# Minibinder changes against a Bacillota MoaF-domain protein

The target was the molybdenum cofactor biosynthesis protein F N-terminal domain-containing protein from Bacillota.

Target sequence: MNLRDYPRRKYAIDQFTQPHVTELEGEKFHFVMDNGYDYYLHFTGEEDVEWHWNDDEPKHATYLCLKGDDTTYLVSYELDEFLNRHDREEHFWIIDLEQRLVTFCRCKVGENPKFPYLVSSKYVFGAIDVPGMPLPLKRHVFTTDLLGTRVQWHWNTGMITQHSYYTSSFYRITMPAATYGTTDRGGHMFQEMPATDEIAQYIKIKDNLYLFSLVEENMERKLYDRNPPYRSNDMKFLQNYDRMYHVGRTFGNVKEGGFESDSTKILPCHIRFGAFGYKPDLPEIFLNANNPYAP

Starting binder: LTEKQESLSRLFKFYLDTRDLLLYKSKEETISYAKDFLEGVNEEDRKEALNIVEFLKNYFKKRGKDEQSSVAKEILERFG

Predicted complex (target, then binder):
Amino acid sequence: MNLRDYPRRKYAIDQFTQPHVTELEGEKFHFVMDNGYDYYLHFTGEEDVEWHWNDDEPKHATYLCLKGDDTTYLVSYELDEFLNRHDREEHFWIIDLEQRLVTFCRCKVGENPKFPYLVSSKYVFGAIDVPGMPLPLKRHVFTTDLLGTRVQWHWNTGMITQHSYYTSSFYRITMPAATYGTTDRGGHMFQEMPATDEIAQYIKIKDNLYLFSLVEENMERKLYDRNPPYRSNDMKFLQNYDRMYHVGRTFGNVKEGGFESDSTKILPCHIRFGAFGYKPDLPEIFLNANNPYAP
Amino acid sequence: LTEKQESLSRLFKFYLDTRDLLLYKSKEETISYAKDFLEGVNEEDRKEALNIVEFLKNYFKKRGKDEQSSVAKEILERFG
């Protein structure tokens, strides 16, 4: 099975999932990164990119591209040399053309051998070099802007989640009752799970656009303790608060046949997701668009 | 740090725990938890906790979860 063929499938509710974007085809980028490296991307085809660091020889990858807004792209590709290995590696980019800024994340499965399915993320910020223009001095940053806020996400799969963003390192996920705005498939399945706190990271891209990063670890332990090999998903989304949607991808491992399956088989996963955001179906005292911990 | 922030944190935990108990645990366990919380908090938090249980009653009723809604209703009848 080719990991790049592992489902980029359209779900029955395609209005929640953005299709792969090809408008970067032909573009060449030079990124000046804060770690002192030069990174290069050349989008050579509709799903093809060449990448290299500094003076290294270019390498090919098959990429996924999504848009957070008109000028901000999410680009994700696995490194070909690791595709048939357990220790898979992904390059993850947020390319911000408006500000000429970039966020890079290196994602790796099983970097700590004690946690062989855990996905690690290592971030580097940078700028887009445009010949004849000075490099931007600003960067994307880790943020506390979302803390104290909550969103109800209606996912492309029919799943409904409520996210509570309340620490710089964790968020809480809960799942409302199956009959609220969902299919029996998605909502019904997740009603039976207890709420969990999961690892979270929040990066501000620009006003009203955030990169939200999470690792589903405690949900997998609580839900699948009875069935388990250890499993972990890294999920990263551009969350657009002007239009109340997100687009993103999961990277890591998934149960064969998805959330509705009774299978205990674990497969590699690298697929896109999306959701529309709604006011949470929560008691009024918890509905706060402002960070309650800000001065 | 602030008493308001600590109160909201306690009440949010109560919301999540009570919802999960209604979904996954016995009526007796759920009522026992709610009783202990309501008896262990100040009057302001007690009022808000009861508002949370009222919300959950309506929440589950809208979703066709009549058993869960009925347990929340019983909490309100006993402690409201």
């Amino acid at each position: 099975m080719n990991l790049r063929d592992y489902p980029r499938r359209k779900y029955a509710i395609d209005q929640f999932t953005q299709p792969h974007v090809t408008e970067l085809e032909g573009e060449k980028f030079h990124f000046v990164m804060d770690n002192g490296y030069d990174y290069y991307l050349h989008f050579t085809g509709e799903e093809d990119v060449e990448w290299h660091w500094n003076d290294d020889e270019p390498k090919h990858a098959t990429y996924l591209c999504l848009k957070g807004d008109d000028t901000t792209y999410l680009v994700s590709y696995e490194l070909d040399e690791f595709l048939n290995r357990h220790d898979r590696e992904e390059h993850f980019w947020i390319i911000d053309l408006e500000q000429r800024l970039v966020t890079f994340c290196r994602c790796k499965v099983g970097e700590n051998p004690k946690f062989p399915y855990l996905v690690s993320s290592k971030y580097v910020f940078g700028a887009i070099d445009v010949p004849g223009m000075p490099l931007p001095l600003k960067r994307h940053v880790f943020t506390t802007d979302l803390l104290g806020t909550r969103v109800q996400w209606h996912w492309n799969t029919g799943m409904i989640t409520q996210h509570s963003y309340y620490t710089s390192s964790f968020y809480r996920i809960t799942m409302p009752a199956a009959t609220y705005g969902t299919t029996d498939r998605g909502g019904h399945m997740f009603q039976e799970m207890p709420a969990t706190d999961e690892i979270a990271q929040y990066i501000k891209i620009k006003d009203n656009l955030y990169l939200f990063s999470l690792v589903e670890e405690n949900m997998e332990r609580k839900l699948y303790d009875r069935n388990p090999p250890y499993r972990s998903n890294d999920m990263k989304f551009l969350q657009n608060y002007d239009r109340m949607y997100h687009v993103g991808r999961t990277f890591g491992n998934v149960k064969e046949g998805g959330f509705e399956s009774d299978s205990t088989k674990i497969l590699p996963c690298h697929i896109r997701f999306g959701a529309f955001g709604y006011k949470p179906d929560l008691p009024e005292i918890f509905l706060n668009a402002n960070n309650p911990y800000a001065p | 740090l602030t008493e308001k922030q600590e109160s909201l944190s306690r009440l949010f935990k109560f919301y999540l725990d009570t919802r999960d108990l209604l979904l996954y645990k016995s009526k007796e366990e759920t009522i026992s938890y709610a009783k202990d919380f309501l008896e262990g908090v100040n009057e302001e938090d007690r009022k808000e906790a009861l508002n949370i249980v009222e919300f959950l009653k309506n929440y589950f009723k809208k979703r066709g979860k009549d058993e869960q809604s009925s347990v929340a209703k019983e909490i309100l009848e006993r402690f409201g």

All structures and binding outcomes here were computed, and none was checked by experiment.

## Helix 1 and the surface around target Y166

The F12M mutant, in binder helix 1, was favored by the calculation. The starting design had no reliable docked arrangement, whereas M12 settled against target G148, Y166 and F286. A flexible methionine may have fitted this surface more easily than a rigid ring. The mutant became the running best.

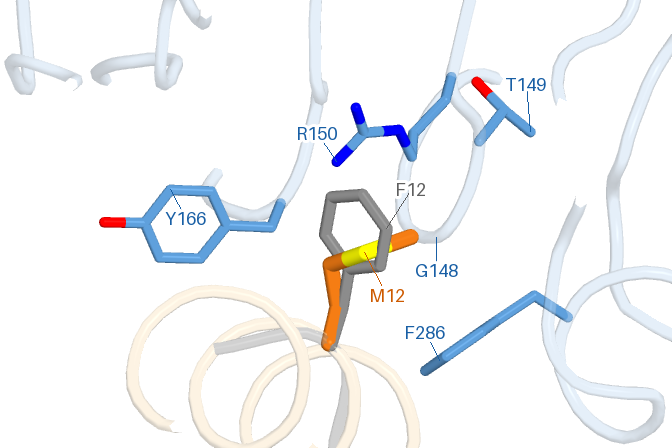
F12M near target G148, T149, R150, Y166 and F286, with the old binder laid onto the new pose, the old side chain gray, the new one orange and target residues blue. Only one of the repeated predictions is pictured each time, with dashes for its possible hydrogen bonds; the text goes by what most predictions agree on, which may be fewer bonds.

L16D, one helical turn further on, was predicted to weaken binding and was dropped. L16 had rested against target S164, Y166 and R172, and with aspartate the binder could no longer be placed with confidence. Despite the nearby arginine, this site probably needed a nonpolar side chain more than an opposite charge.

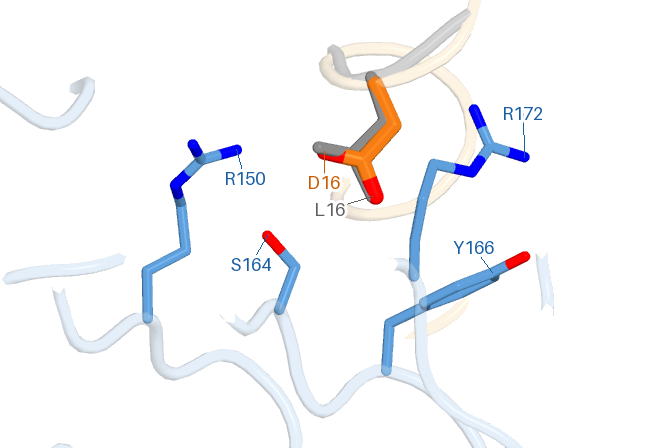
L16D near target R150, S164, Y166 and R172, with the mutant laid onto the earlier pose.

## The flanks of helix 1 and the adjoining helix 3

With Q5E in helix 1 and R63K in helix 3, predicted binding was stronger. E5 kept the glutamine's hydrogen bond to target T144 and added packing against L147. K63 made no lasting contact, giving up the arginine's salt bridge to target D281, which was evidently dispensable. Binder D20 also exchanged a salt bridge with target R172 for a hydrogen bond to the A195 backbone. Neither change could be credited alone, and both were carried forward.

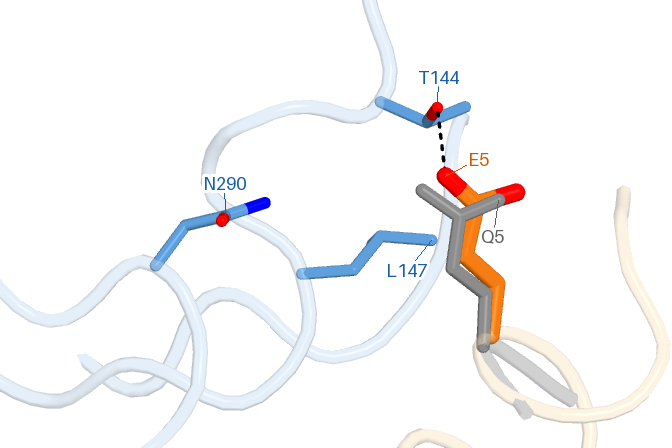
Q5E beside target T144, L147 and N290.

The calculation strongly disfavored D20N in helix 1 combined with F55V in helix 3. D20 had bonded to the target A195 backbone and F55 had covered target D281, L282 and P283, but the mutant had no dependable binding mode. Valine may have been too short to replace the ring, although the lost charge at position 20 could also have mattered. Neither change was kept.

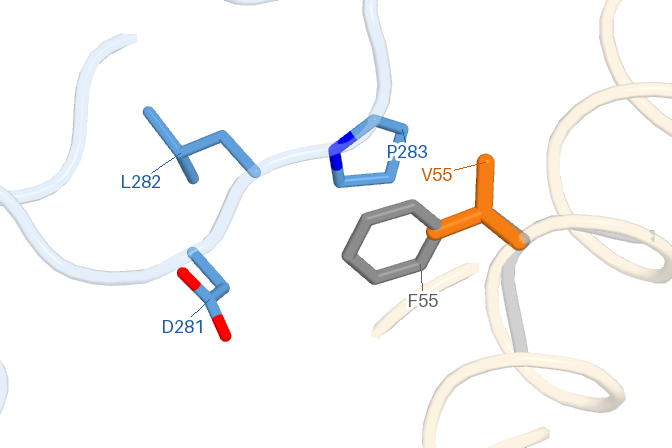
F55V near target D281, L282 and P283, with the mutant laid onto the earlier pose.

L1M, in the N-terminal loop, and R19E, in helix 1, together were predicted to strengthen binding greatly. M1 touched target T144 just as leucine had. R19 had paired with target E192 but sat close to the like charge of R150, whereas E19 formed a salt bridge with R150. Binder Y15 also switched from packing against R150 to hydrogen bonding with it, and reached target L282. Turning repulsion into attraction was the likelier explanation, though R19E was not tested alone. This mutant became the running best.

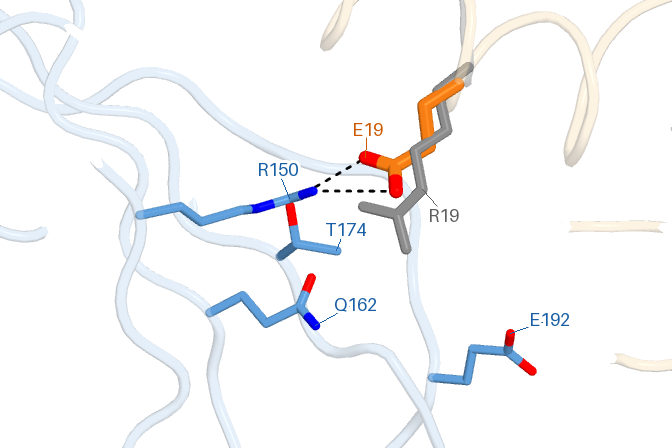
R19E among target R150, Q162, T174 and E192.

## Hydrophobic contacts along both helices

Predicted binding was weaker for I52F with F55H, both in helix 3. F52 added target I285 to the isoleucine's contacts with P283 and F286, and the more polar H55 still lay against D281, L282 and P283. In helix 1, however, Y15 lost its hydrogen bond to target R150, and M12 left T149 while gaining S164. The changes may have shifted the neighboring helix, and both were discarded.

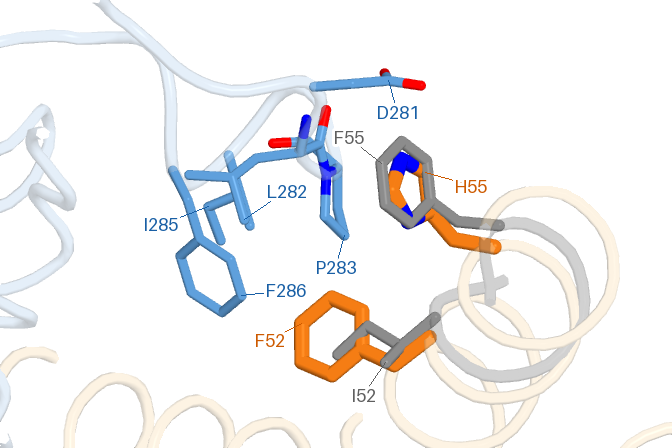
F55H and I52F against target D281, L282, P283, I285 and F286.

K13Y in helix 1 with F55Y in helix 3 was predicted to weaken binding sharply. Y13 kept the contact with target Y166 and removed a like charge near R172, while Y55 kept its packing and gained a hydrogen bond to the target D281 backbone. These apparent gains came as binder M12 lost target T149 and binder Y24 lost target M193. The contacts did not readily explain so large a decline, and the running best stood.

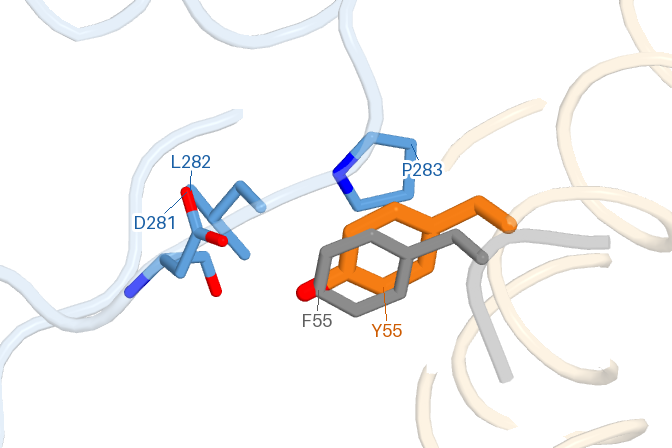
F55Y against target D281, L282 and P283.

The helix 1 mutant L16A was disfavored by the calculation. A16 still touched target R172 and hydrogen bonded to it through the backbone, but no longer reached S164 or Y166. Taken with L16D, this suggested that the site needed nonpolar bulk, so leucine stayed.

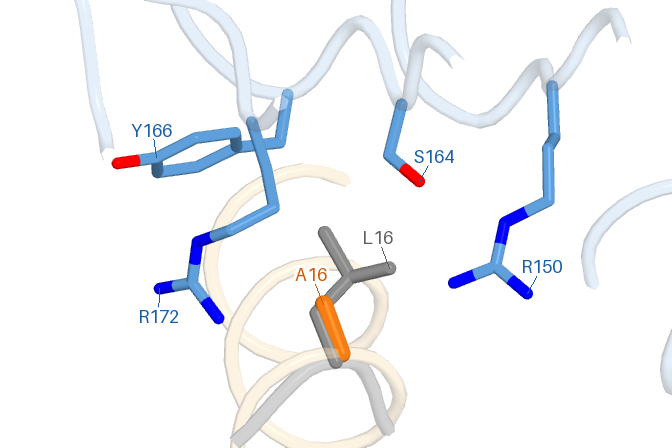
L16A near target R150, S164, Y166 and R172.

F55E, made alone in helix 3, also gave weaker predicted binding. E55 kept target P283 but lost D281 and L282. It hydrogen bonded to the target E284 backbone, yet brought its own charge close to that acidic residue. Lost packing and repulsion plausibly outweighed the new bond, and F55 was retained.

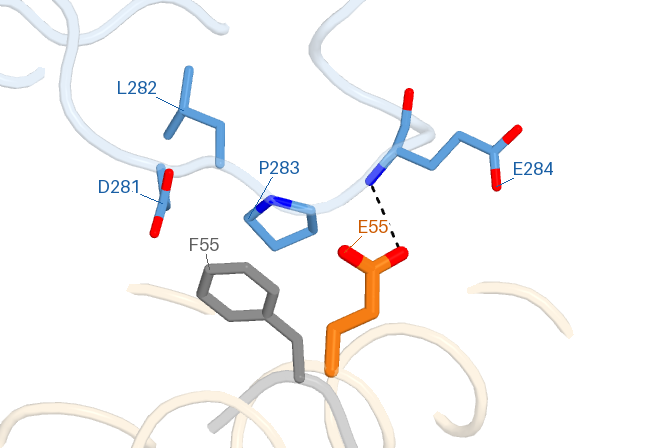
F55E beside target D281, L282, P283 and E284.

## The edges of the interface

Combining Y24V in helix 1 with E48K in helix 3 was predicted to weaken binding. Y24 had lain against target M193 and P194, where the shorter valine made no sustained contact, and binder D20 lost its bond to the target A195 backbone. K48 touched target I285 as glutamate had. The contacts pointed toward the missing tyrosine, without isolating it, and neither change was adopted.

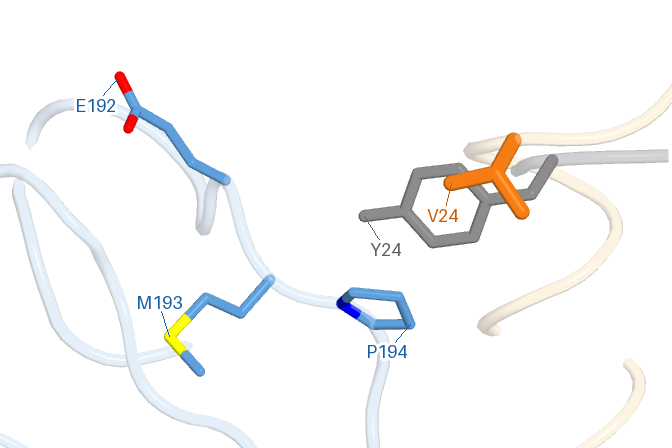
Y24V near target E192, M193 and P194.

D20T in helix 1 with I52P in helix 3 left predicted binding essentially unchanged. T20 only grazed target A195, losing the aspartate's hydrogen bond and its contact with P194. P52 packed against target P283, I285 and F286, despite proline's tendency to disrupt helices. New hydrogen bonds from binder Y24 to target E192 and from binder N51 to the target E284 backbone may have offset the losses. The D20 bond therefore appeared replaceable, but the running best was kept.

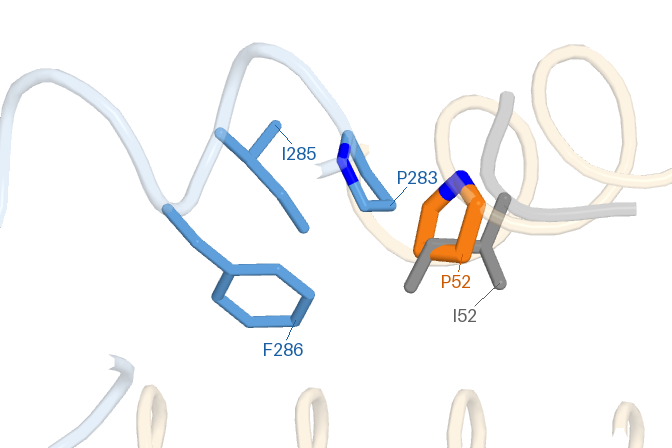
I52P against target P283, I285 and F286.

The calculation was largely indifferent to K4H with L11F, both in helix 1. Neither residue at position 4 engaged the target consistently. F11 added target I285 to the leucine's contact with F286, while binder I52 lost F286. The ring seemed to redistribute packing rather than improve it, and the pair was not carried forward.

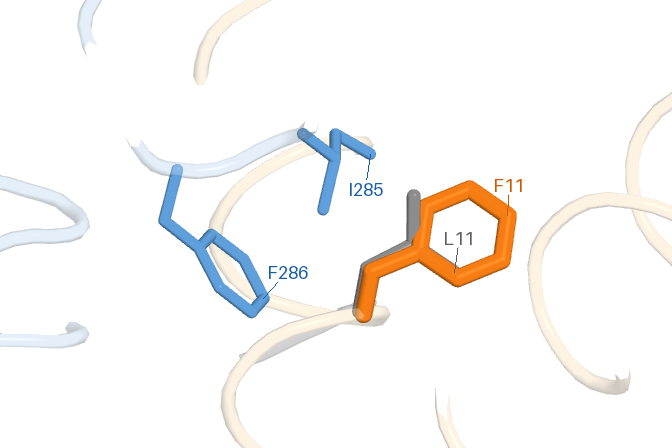
L11F against target I285 and F286.

## The surface around target F286

M12F, which restored the starting residue in helix 1, was predicted to weaken binding. F12 kept the methionine's contacts with target G148, T149, Y166 and F286, and added S164 and Y165. Wider contact thus did not mean a better fit. Methionine had now been preferred in two backgrounds, possibly for its flexibility, and it stayed.

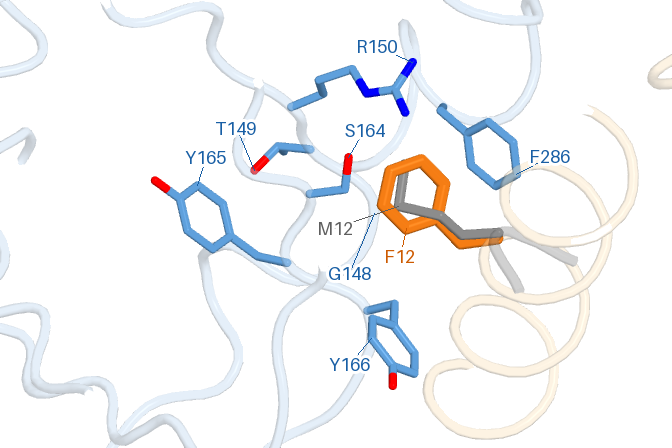
M12F among target G148, T149, R150, S164, Y165, Y166 and F286.

For D17E in helix 1 with I52F in helix 3, predicted binding was much weaker. E17 preserved the salt bridge to target R172, but the longer side chain approached the like charge of target D197. F52 again added target I285, while binder Y15 lost both its bond to target R150 and its contact with L282. Repulsion, displacement of Y15 or both could have been responsible, and the changes were dropped.

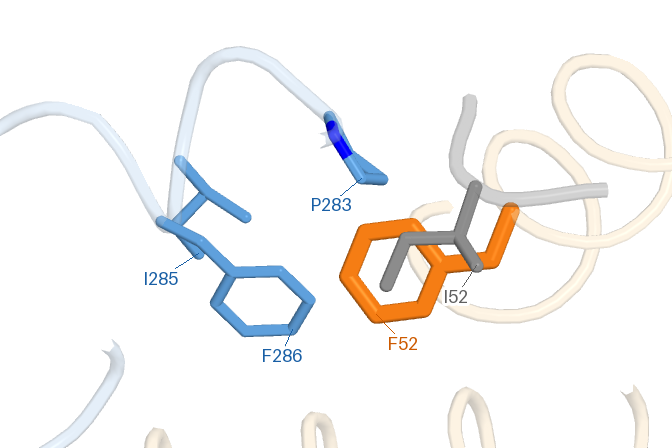
I52F against target P283, I285 and F286.

L8F in helix 1 with I52F in helix 3 was strongly disfavored by the calculation. L8 had packed against target I285 and A289, whereas F8 left A289 and spread over G148, I285, F286, N291, P292 and Y293. F52 once more added I285. Binder E5 and S9 lost their hydrogen bonds to target T144 and the Y166 backbone, respectively, and binder M12 lost target T149. The added rings may have pushed helix 1 out of position, and neither was kept.

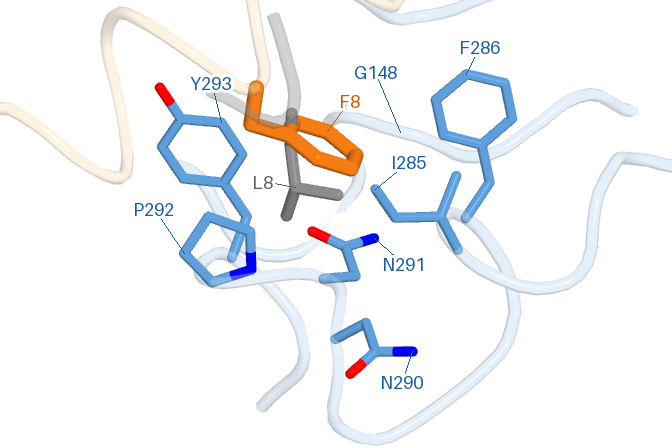
L8F among target G148, I285, F286, N290, N291, P292 and Y293.

## The interface as a whole

The best design overall carried L1M, Q5E, F12M, R19E and R63K. Its predicted binding was far stronger than that of the start, and its interface was modelled with confidence.

Final binder: MTEKEESLSRLMKFYLDTEDLLLYKSKEETISYAKDFLEGVNEEDRKEALNIVEFLKNYFKKKGKDEQSSVAKEILERFG

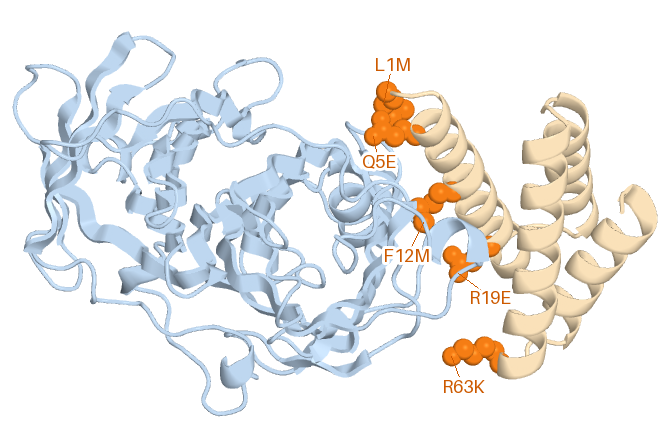
The final complex, with the target pale blue, the binder pale orange and side chains that differ from the start shown as orange spheres.

The predictions favored a nonpolar face on binder helix 1, with flexible M12 against target G148, T149, Y166 and F286, and L16 against S164, Y166 and R172. Single changes supported both choices, along with F55 over glutamate on target D281, L282 and P283. Binder L8, L11 and I52 completed the packing around target I285 and F286, and Y24 covered target M193 and P194.

Around this core, the favored design paired acidic binder residues with target arginines, E19 with R150 and D17 with R172. Binder Y15, E5 and S9 hydrogen bonded to target R150, T144 and the Y166 backbone, respectively. Much of this evidence came from paired changes and was less certain.

The calculation disfavored acidic residues at binder positions 16 and 55, alanine at 16 and phenylalanine at 12. Every mutant containing I52F or replacing F55 also fared worse, although I52F was never tested alone. Larger side chains that touched more of the target were generally not favored, particularly when existing hydrogen bonds were lost.